# A nanobody against a bacterial DUF2203 protein

A tyrosine sat on a helical face of our target, a bacterial DUF2203 domain-containing protein, among small hydrophobic side chains, glutamates and arginines. Our binder was a nanobody, and both chains are numbered sequentially, without an antibody scheme.

The target: MPIEHPAPRIFTLDEALSVFPRVTALTDHAVSAAAVVEAQLVAVKESAERRKELEAEYADVVRGWAQDVMRLGCEVKGLWLVDFDNGEGYYCWRYPEERLEYFHDYASGFTGRTKIA

The starting nanobody: QVQLVESGGGSVQAGGSLRLSCAASGSISSINSMGWFRQAPGKEREGVAALSTRNGNTYYANSVKGRFTVSLDNAKNTVYLQMNSLKPEDTALYYCAAAVVSPRGFFESILISYWGQGTQVTVSA

Structure prediction before any mutation:
């Protein structure tokens, strides 16, 4: 299944905050589904074919999550990591952070983010 | 809950060698691949080399085949990247990475579960 890549949206902070609960709901669901598959991968011992199936299932969960989040206008920069482009940089969130409270400019990336005052 | 700590970065002249190390700790039982990405200034992060923690098979980007070797010390849970015949084009921040999926999925960055902090490699002409 190809990943859809809609044009990124520019968010004000208020717009990002209004969309944020949908992002967390989608992410919570996907994290739970991925965790089930990961547990099955840890448990599988005997079958290379079953392992391949489980790895494909895990990848599908992650790709489906990324597509759902991008449909809201967000960008996905890594596993469970969601950026909201505001025209100057990104409001930045990663599961399991409870709030959308970090920002980084376009050059800095996740590790250079600071709390929104 | 896996922590990855890189070391071994530095500066070297073209044609030289460096060896990067990445020590893994924490709940590593679900990790099925480990390896290295790199990001040059102004470029997208790209996969460099990966190996399967289950069977030891290795995979390389075309740009580094024959020059770089990825390896694993199971006793130390440490992955290495031996970089030979270095070129200025290899200058980048090098990240250790680990994934739940086998190396076939490793080069798709959204499938990477854990990242190291990065270690700088600079190759001067």
């Amino acid at each position: 299944m190809p990943i859809e890549h809609p044009a990124p949206r520019i968010f004000t902070l208020d717009e990002a905050l209004s969309v944020f609960p949908r992002v967390t709901a989608l992410t919570d669901h996907a994290v739970s589904a991925a965790a089930v598959v990961e547990a099955q991968l840890v448990a599988v011992k005997e079958s290379a074919e079953r392992r391949k199936e489980l790895e494909a299932e895990y990848a599908d969960v992650v790709r489906g999550w990324a597509q759902d989040v991008m449909r809201l206008g967000c960008e996905v920069k890594g596993l469970w990591l969601v950026d909201f482009d505001n025209g100057e940089g990104y409001y930045c969130w990663r599961y399991p952070e409870e709030r959308l409270e970090y920002f980084h400019d376009y050059a800095s990336g996740f590790t250079g983010r600071t709390k929104i005052a | 809950q896996v922590q990855l700590v890189e070391s071994g970065g530095g500066s070297v002249q073209a044609g030289g060698s460096l060896r990067l190390s990445c020590a893994a700790s924490g709940s590593i039982s679900s990790i099925n691949s480990m390896g290295w990405f790199r990001q040059a200034p102004g470029k997208e992060r790209e996969g460099v080399a990966a190996l399967s923690t289950r069977n030891g098979n290795t995979y390389y980007a075309n740009s580094v085949k024959g020059r770089f070797t990825v390896s694993l010390d199971n006793a130390k849970n440490t992955v290495y990247l031996q970089m030979n015949s270095l070129k200025p084009e290899d200058t980048a921040l090098y990240y250790c990475a680990a994934a739940v999926v086998s190396p076939r999925g490793f080069f798709e960055s959204i499938l990477i579960s854990y990242w190291g902090q990065g270690t700088q490699v600079t190759v001067s002409a």

Every structure and outcome here was computed, and none was confirmed by experiment.

At the start, the nanobody's CDR3 loop lay against target Y58, A59, V62 and R63, while CDR1 reached target E38 and CDR2 approached target R51. Each trial altered the best design so far, which we call the parent.

## CDR3 and the patch around target V62

In the first trial, I110E left the parent a far better predicted binder than the variant. The isoleucine had packed against target V62 and R63, but the glutamate only grazed V62 and L79, and the pose shifted. A charge probably suited this hydrophobic patch poorly.

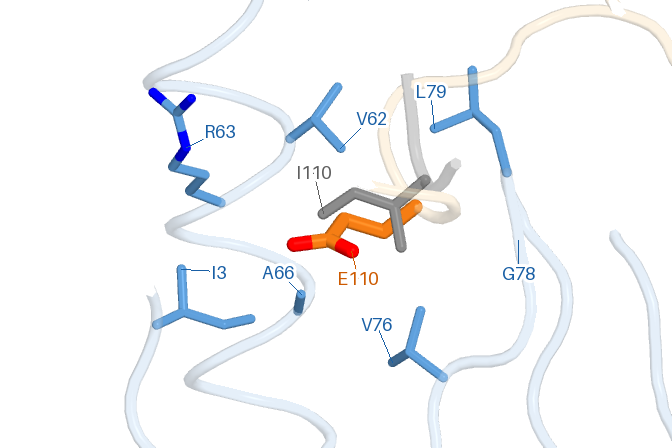
I110E near target V62, R63 and L79, with the old side chain gray, the new one orange and target residues blue. The close-ups each come from a single predicted structure, whose polar contacts are dashed; the text follows the consensus of the predictions, so the two can differ.

I110R with L111V was likely a large setback. The original pair had covered target A59, V62 and R63, whereas the variant found no reliable pose. Either the added charge or the smaller side chain could have been responsible.

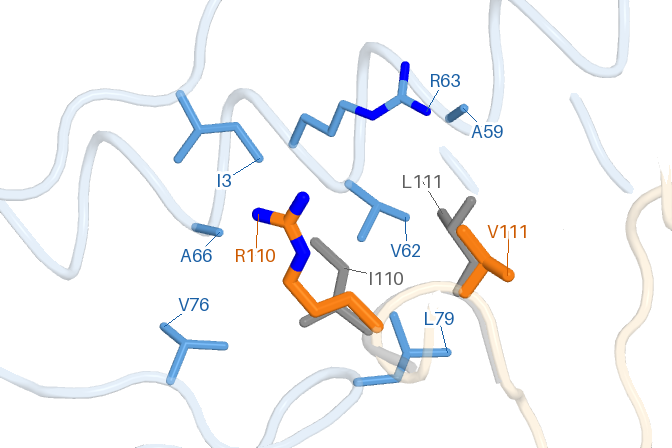
I110R and L111V laid onto the parent's pose, near target A59, V62 and R63.

For I110L with L111W, predicted binding increased. The leucine kept target V62, and the tryptophan spanned A59, V62 and R63, plausibly covering more surface with its broad ring. The pose shifted: binder S29, N32 and Y114 gained hydrogen bonds to target R51, E55 and E38, respectively, while binder S102 lost its bonds to E55 and binder E108 its salt bridge to R63. The pair shared the credit, and this became the parent.

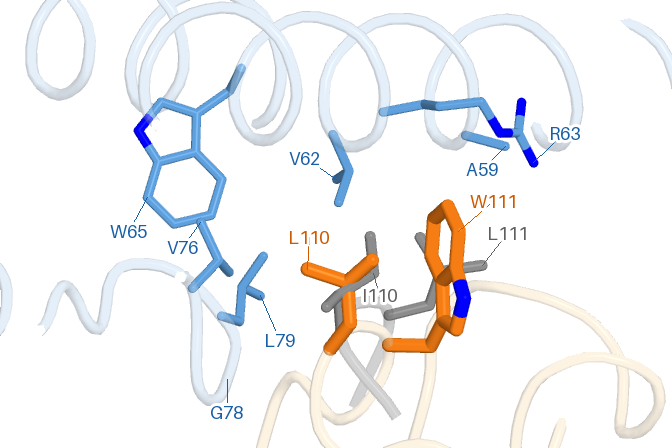
I110L and L111W near target A59, V62 and R63.

## CDR1, CDR3 and the polar residues of the site

With N32G and S102Q, the variant roughly matched the parent in predicted binding and was not kept. Glycine gave up the CDR1 asparagine's hydrogen bonds to target R51 and E55, while the longer glutamine in CDR3 reached E55, perhaps compensating.

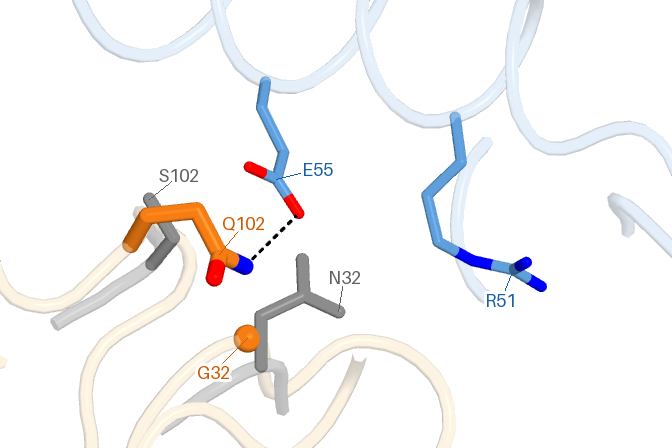
N32G and S102Q near target R51 and E55.

S29P with Y114D was a large predicted step backward. Binder S29 lost its backbone hydrogen bond to target R51, and position 114 in CDR3 lost its bond to target E38, which an aspartate might repel. The nanobody adopted a different pose, with the proline against target P6.

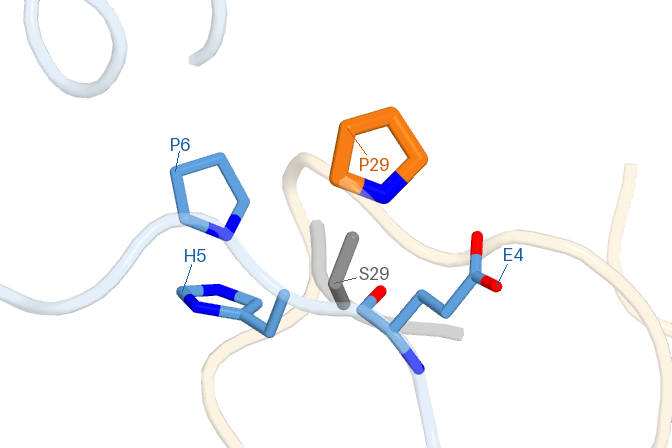
S29P near target E4, H5 and P6, with the old binder laid onto the new pose.

N32E sharply decreased predicted binding. The asparagine had bonded to target R51 and E55, but with glutamate no dependable pose emerged. Repulsion from E55 may have outweighed any attraction to R51.

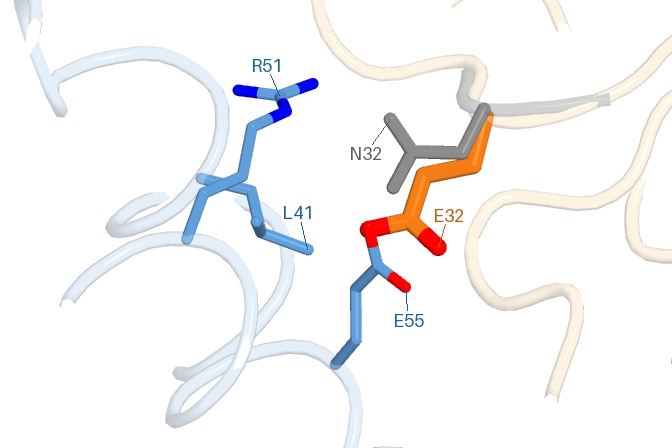
N32E laid onto the parent's pose, near target L41, R51 and E55.

## CDR3 around target E38 and Y58

V100G fell far behind the parent as a predicted binder. The valine had packed on target E38 and Y58, and without it the pose became uncertain. Glycine removed that packing surface and may also have loosened the loop.

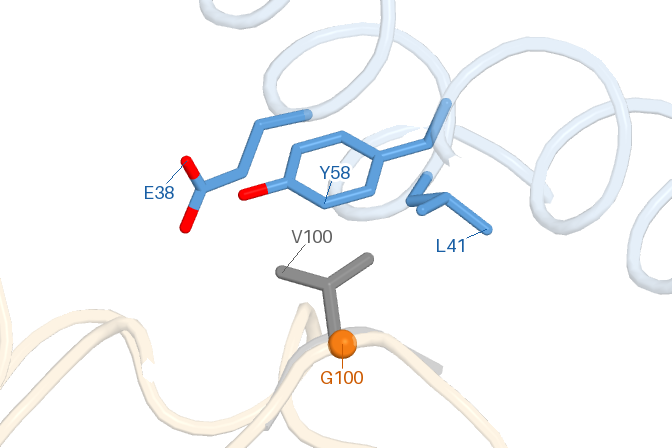
V100G laid onto the parent's pose, near target E38, L41 and Y58.

Y114K was likely a setback. The tyrosine had hydrogen-bonded to target E38, but the lysine made no lasting contact despite its complementary charge. Binder S113 also lost its bond to target Y58. The rigid ring seemed to position a donor better than a flexible chain could.

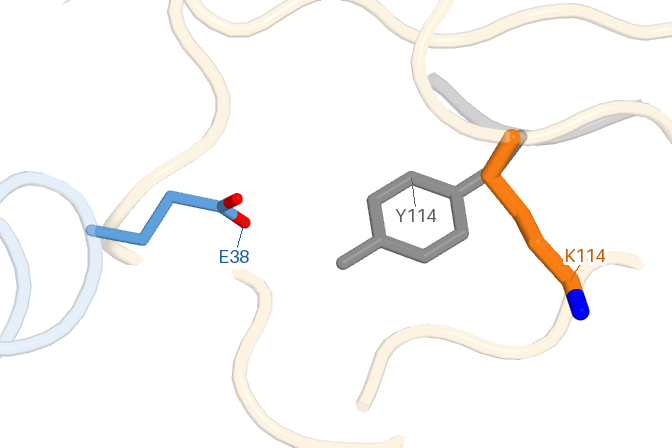
Y114K near target E38.

For S113Y with Y114R, predicted binding dropped steeply. The new tyrosine merely brushed target L79, giving up the serine's bond to Y58. Arginine did not hold target E38, and binder S30 and V100 stopped packing there too. Again, a positive charge had not replaced the ring.

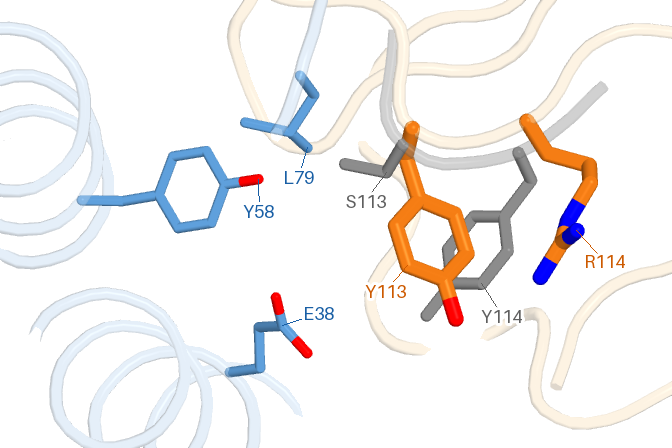
S113Y and Y114R near target E38, Y58 and L79.

## The CDR3 flanks and CDR2

I112M ran about level with the parent in the prediction and was not kept. Both side chains scarcely reached target L79, which may explain the indifference, although binder S29 gained a hydrogen bond to the backbone of target V42.

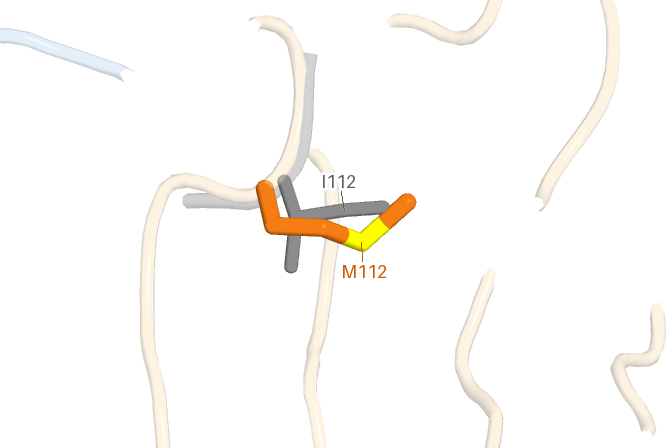
I112M, with no target residue close enough to draw.

V100P with R104L was likely a major setback. Proline still packed on target E38 and Y58, and neither residue at 104 had a steady contact. The contacts did not explain the loss, though proline may have constrained the loop unfavorably.

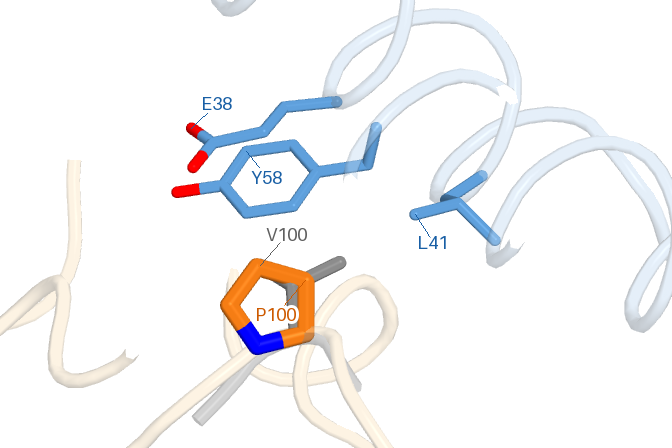
V100P near target E38, L41 and Y58.

V101A increased predicted binding. The valine had packed on target Y58, whereas the alanine rested on E55. Binder P103 gained packing on target A59, though binder S29 lost its backbone bond to R51. The smaller side chain perhaps let the loop settle more comfortably, and this became the parent.

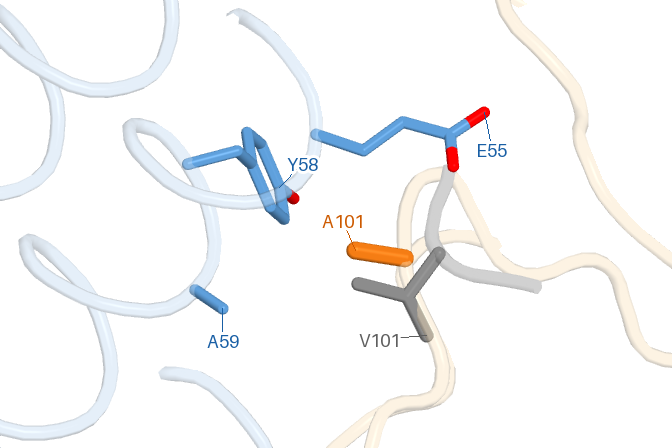
V101A near target E55, Y58 and A59.

T53R, in CDR2, left the variant about equal to the parent as a predicted binder. Neither side chain held a target contact, although binder S29 regained its backbone bond to target R51. The parent stayed.

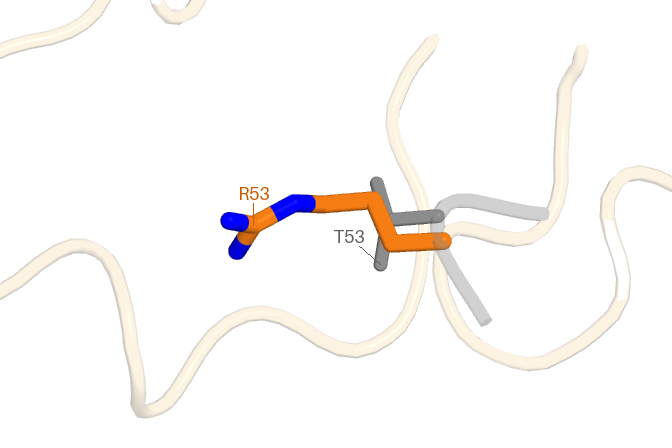
T53R, with no target residue close enough to draw.

## CDR3 along the helix and strand

V100P with L110I was a large predicted setback. Proline retained the packing on target E38 and Y58, and isoleucine touched target I3 and V76 as well as V62. However, binder S30 lost its hydrogen bond to target E38, binder N32 traded E55 for R51, and framework Q39 lost its bond to target T111. Proline was a suspect again, but it was never tested alone.

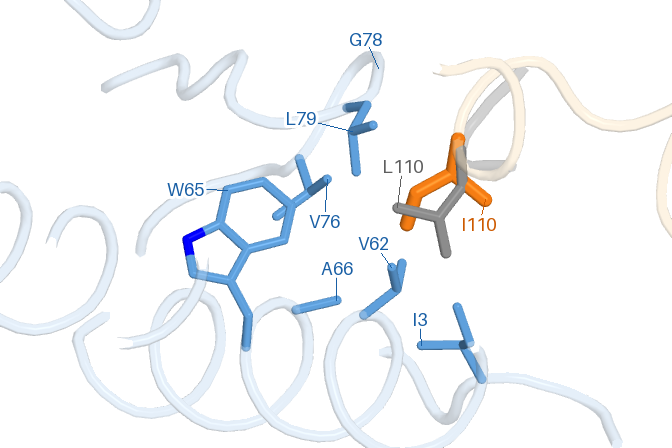
L110I near target I3, V62 and V76.

For A101V with S113D, predicted binding fell sharply. The alanine had packed on target E55 and the serine had bonded to Y58, but the variant had no convincing pose. Valine had allowed a pose in earlier designs, which cast some suspicion on the aspartate.

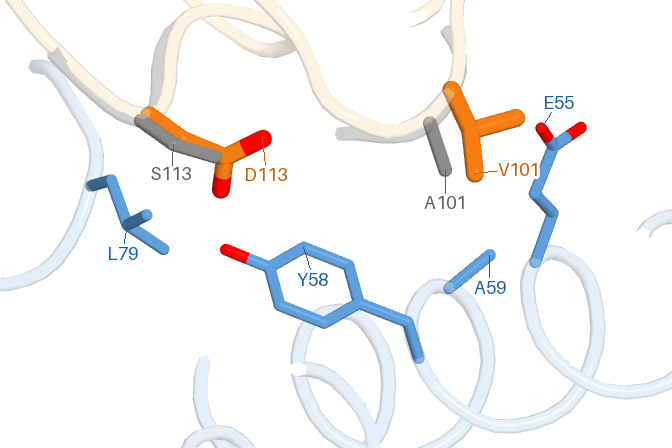
A101V and S113D laid onto the parent's pose, near target E55, Y58, A59 and L79.

L110V with I112S left the parent far ahead in predicted binding. Valine lost the leucine's packing on target V62 and only skimmed G78 and L79, while serine, like the isoleucine before it, made glancing contact. Binder S30 and P103 also let go of target E38 and A59, respectively. Valine may have been too short, though the serine could have contributed.

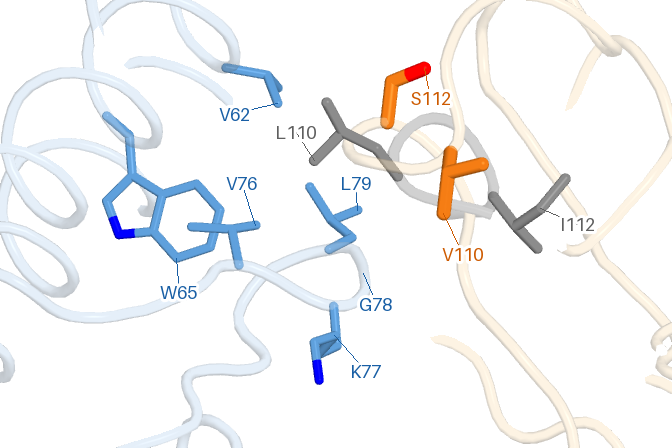
L110V and I112S near target V62, G78 and L79.

## Target E55 and the neighboring loops

N32A was likely a wash, and the parent stayed. Alanine gave up the asparagine's hydrogen bond and packing on target E55, so those contacts appeared dispensable. This fitted the tolerance of glycine and suggested that glutamate's trouble had been its charge or length.

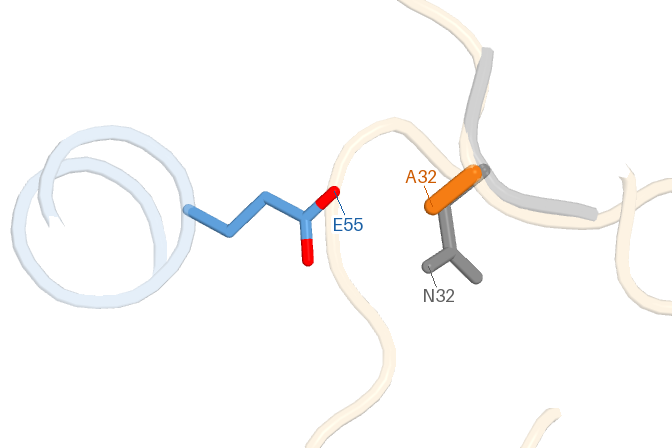
N32A near target E55.

For T53R with S102N, predicted binding rose. Neither position held a steady target contact before or after. Elsewhere, binder A101 moved from target E55 to Y58, binder S29 bonded to the backbone of target V42, and binder Q39 packed on target T111. Binder P103 and S109 lost contacts with target A59 and K77, respectively. T53R alone had been neutral, which pointed to an indirect effect of S102N or of the combination. Both were kept.

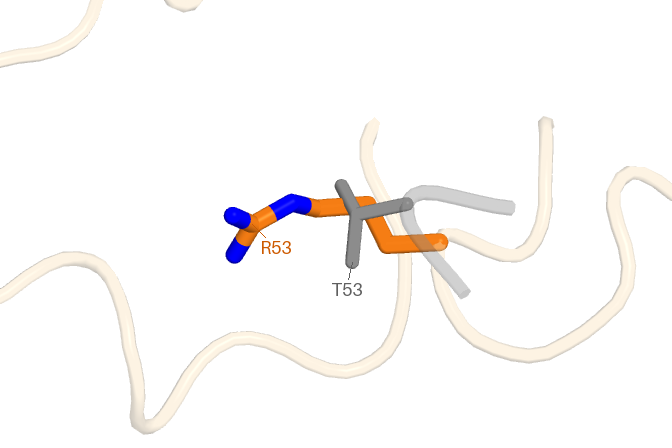
T53R, with no target residue close enough to draw.

## What the target wanted

That last variant was the best overall. It carried T53R, V101A, S102N, I110L and L111W, had a confidently modelled interface, and was predicted to bind far better than the starting nanobody.

Its sequence: QVQLVESGGGSVQAGGSLRLSCAASGSISSINSMGWFRQAPGKEREGVAALSRRNGNTYYANSVKGRFTVSLDNAKNTVYLQMNSLKPEDTALYYCAAAVANPRGFFESLWISYWGQGTQVTVSA

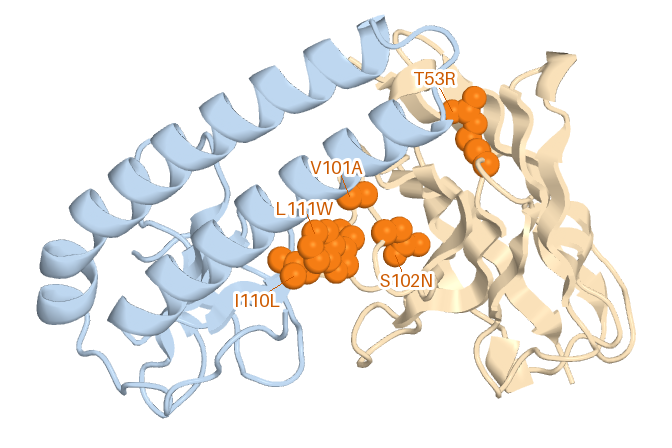
The final complex, with the target pale blue, the binder pale orange and side chains that differ from the start as orange spheres.

The predictions favored hydrophobic cover over target A59, V62 and R63, supplied by binder L110 and W111 together. Around target Y58 and E38, they favored valine at binder position 100 and a small alanine at 101. They also favored neutral hydrogen-bonding partners, with binder S113 facing Y58 and binder Y114 and S30 facing E38. Binder positions 32, 53 and 112 tolerated some change.

The predictions argued against glutamate at binder positions 32 and 110, glycine at 100 and lysine at 114. Less certainly, because these came in pairs, they also disfavored proline at 29 or 100, arginine or valine at 110, aspartate or tyrosine at 113, and aspartate or arginine at 114. For all the charges on this site, the modelled target preferred close packing and well-placed neutral hydrogen bonds to new charges at the interface.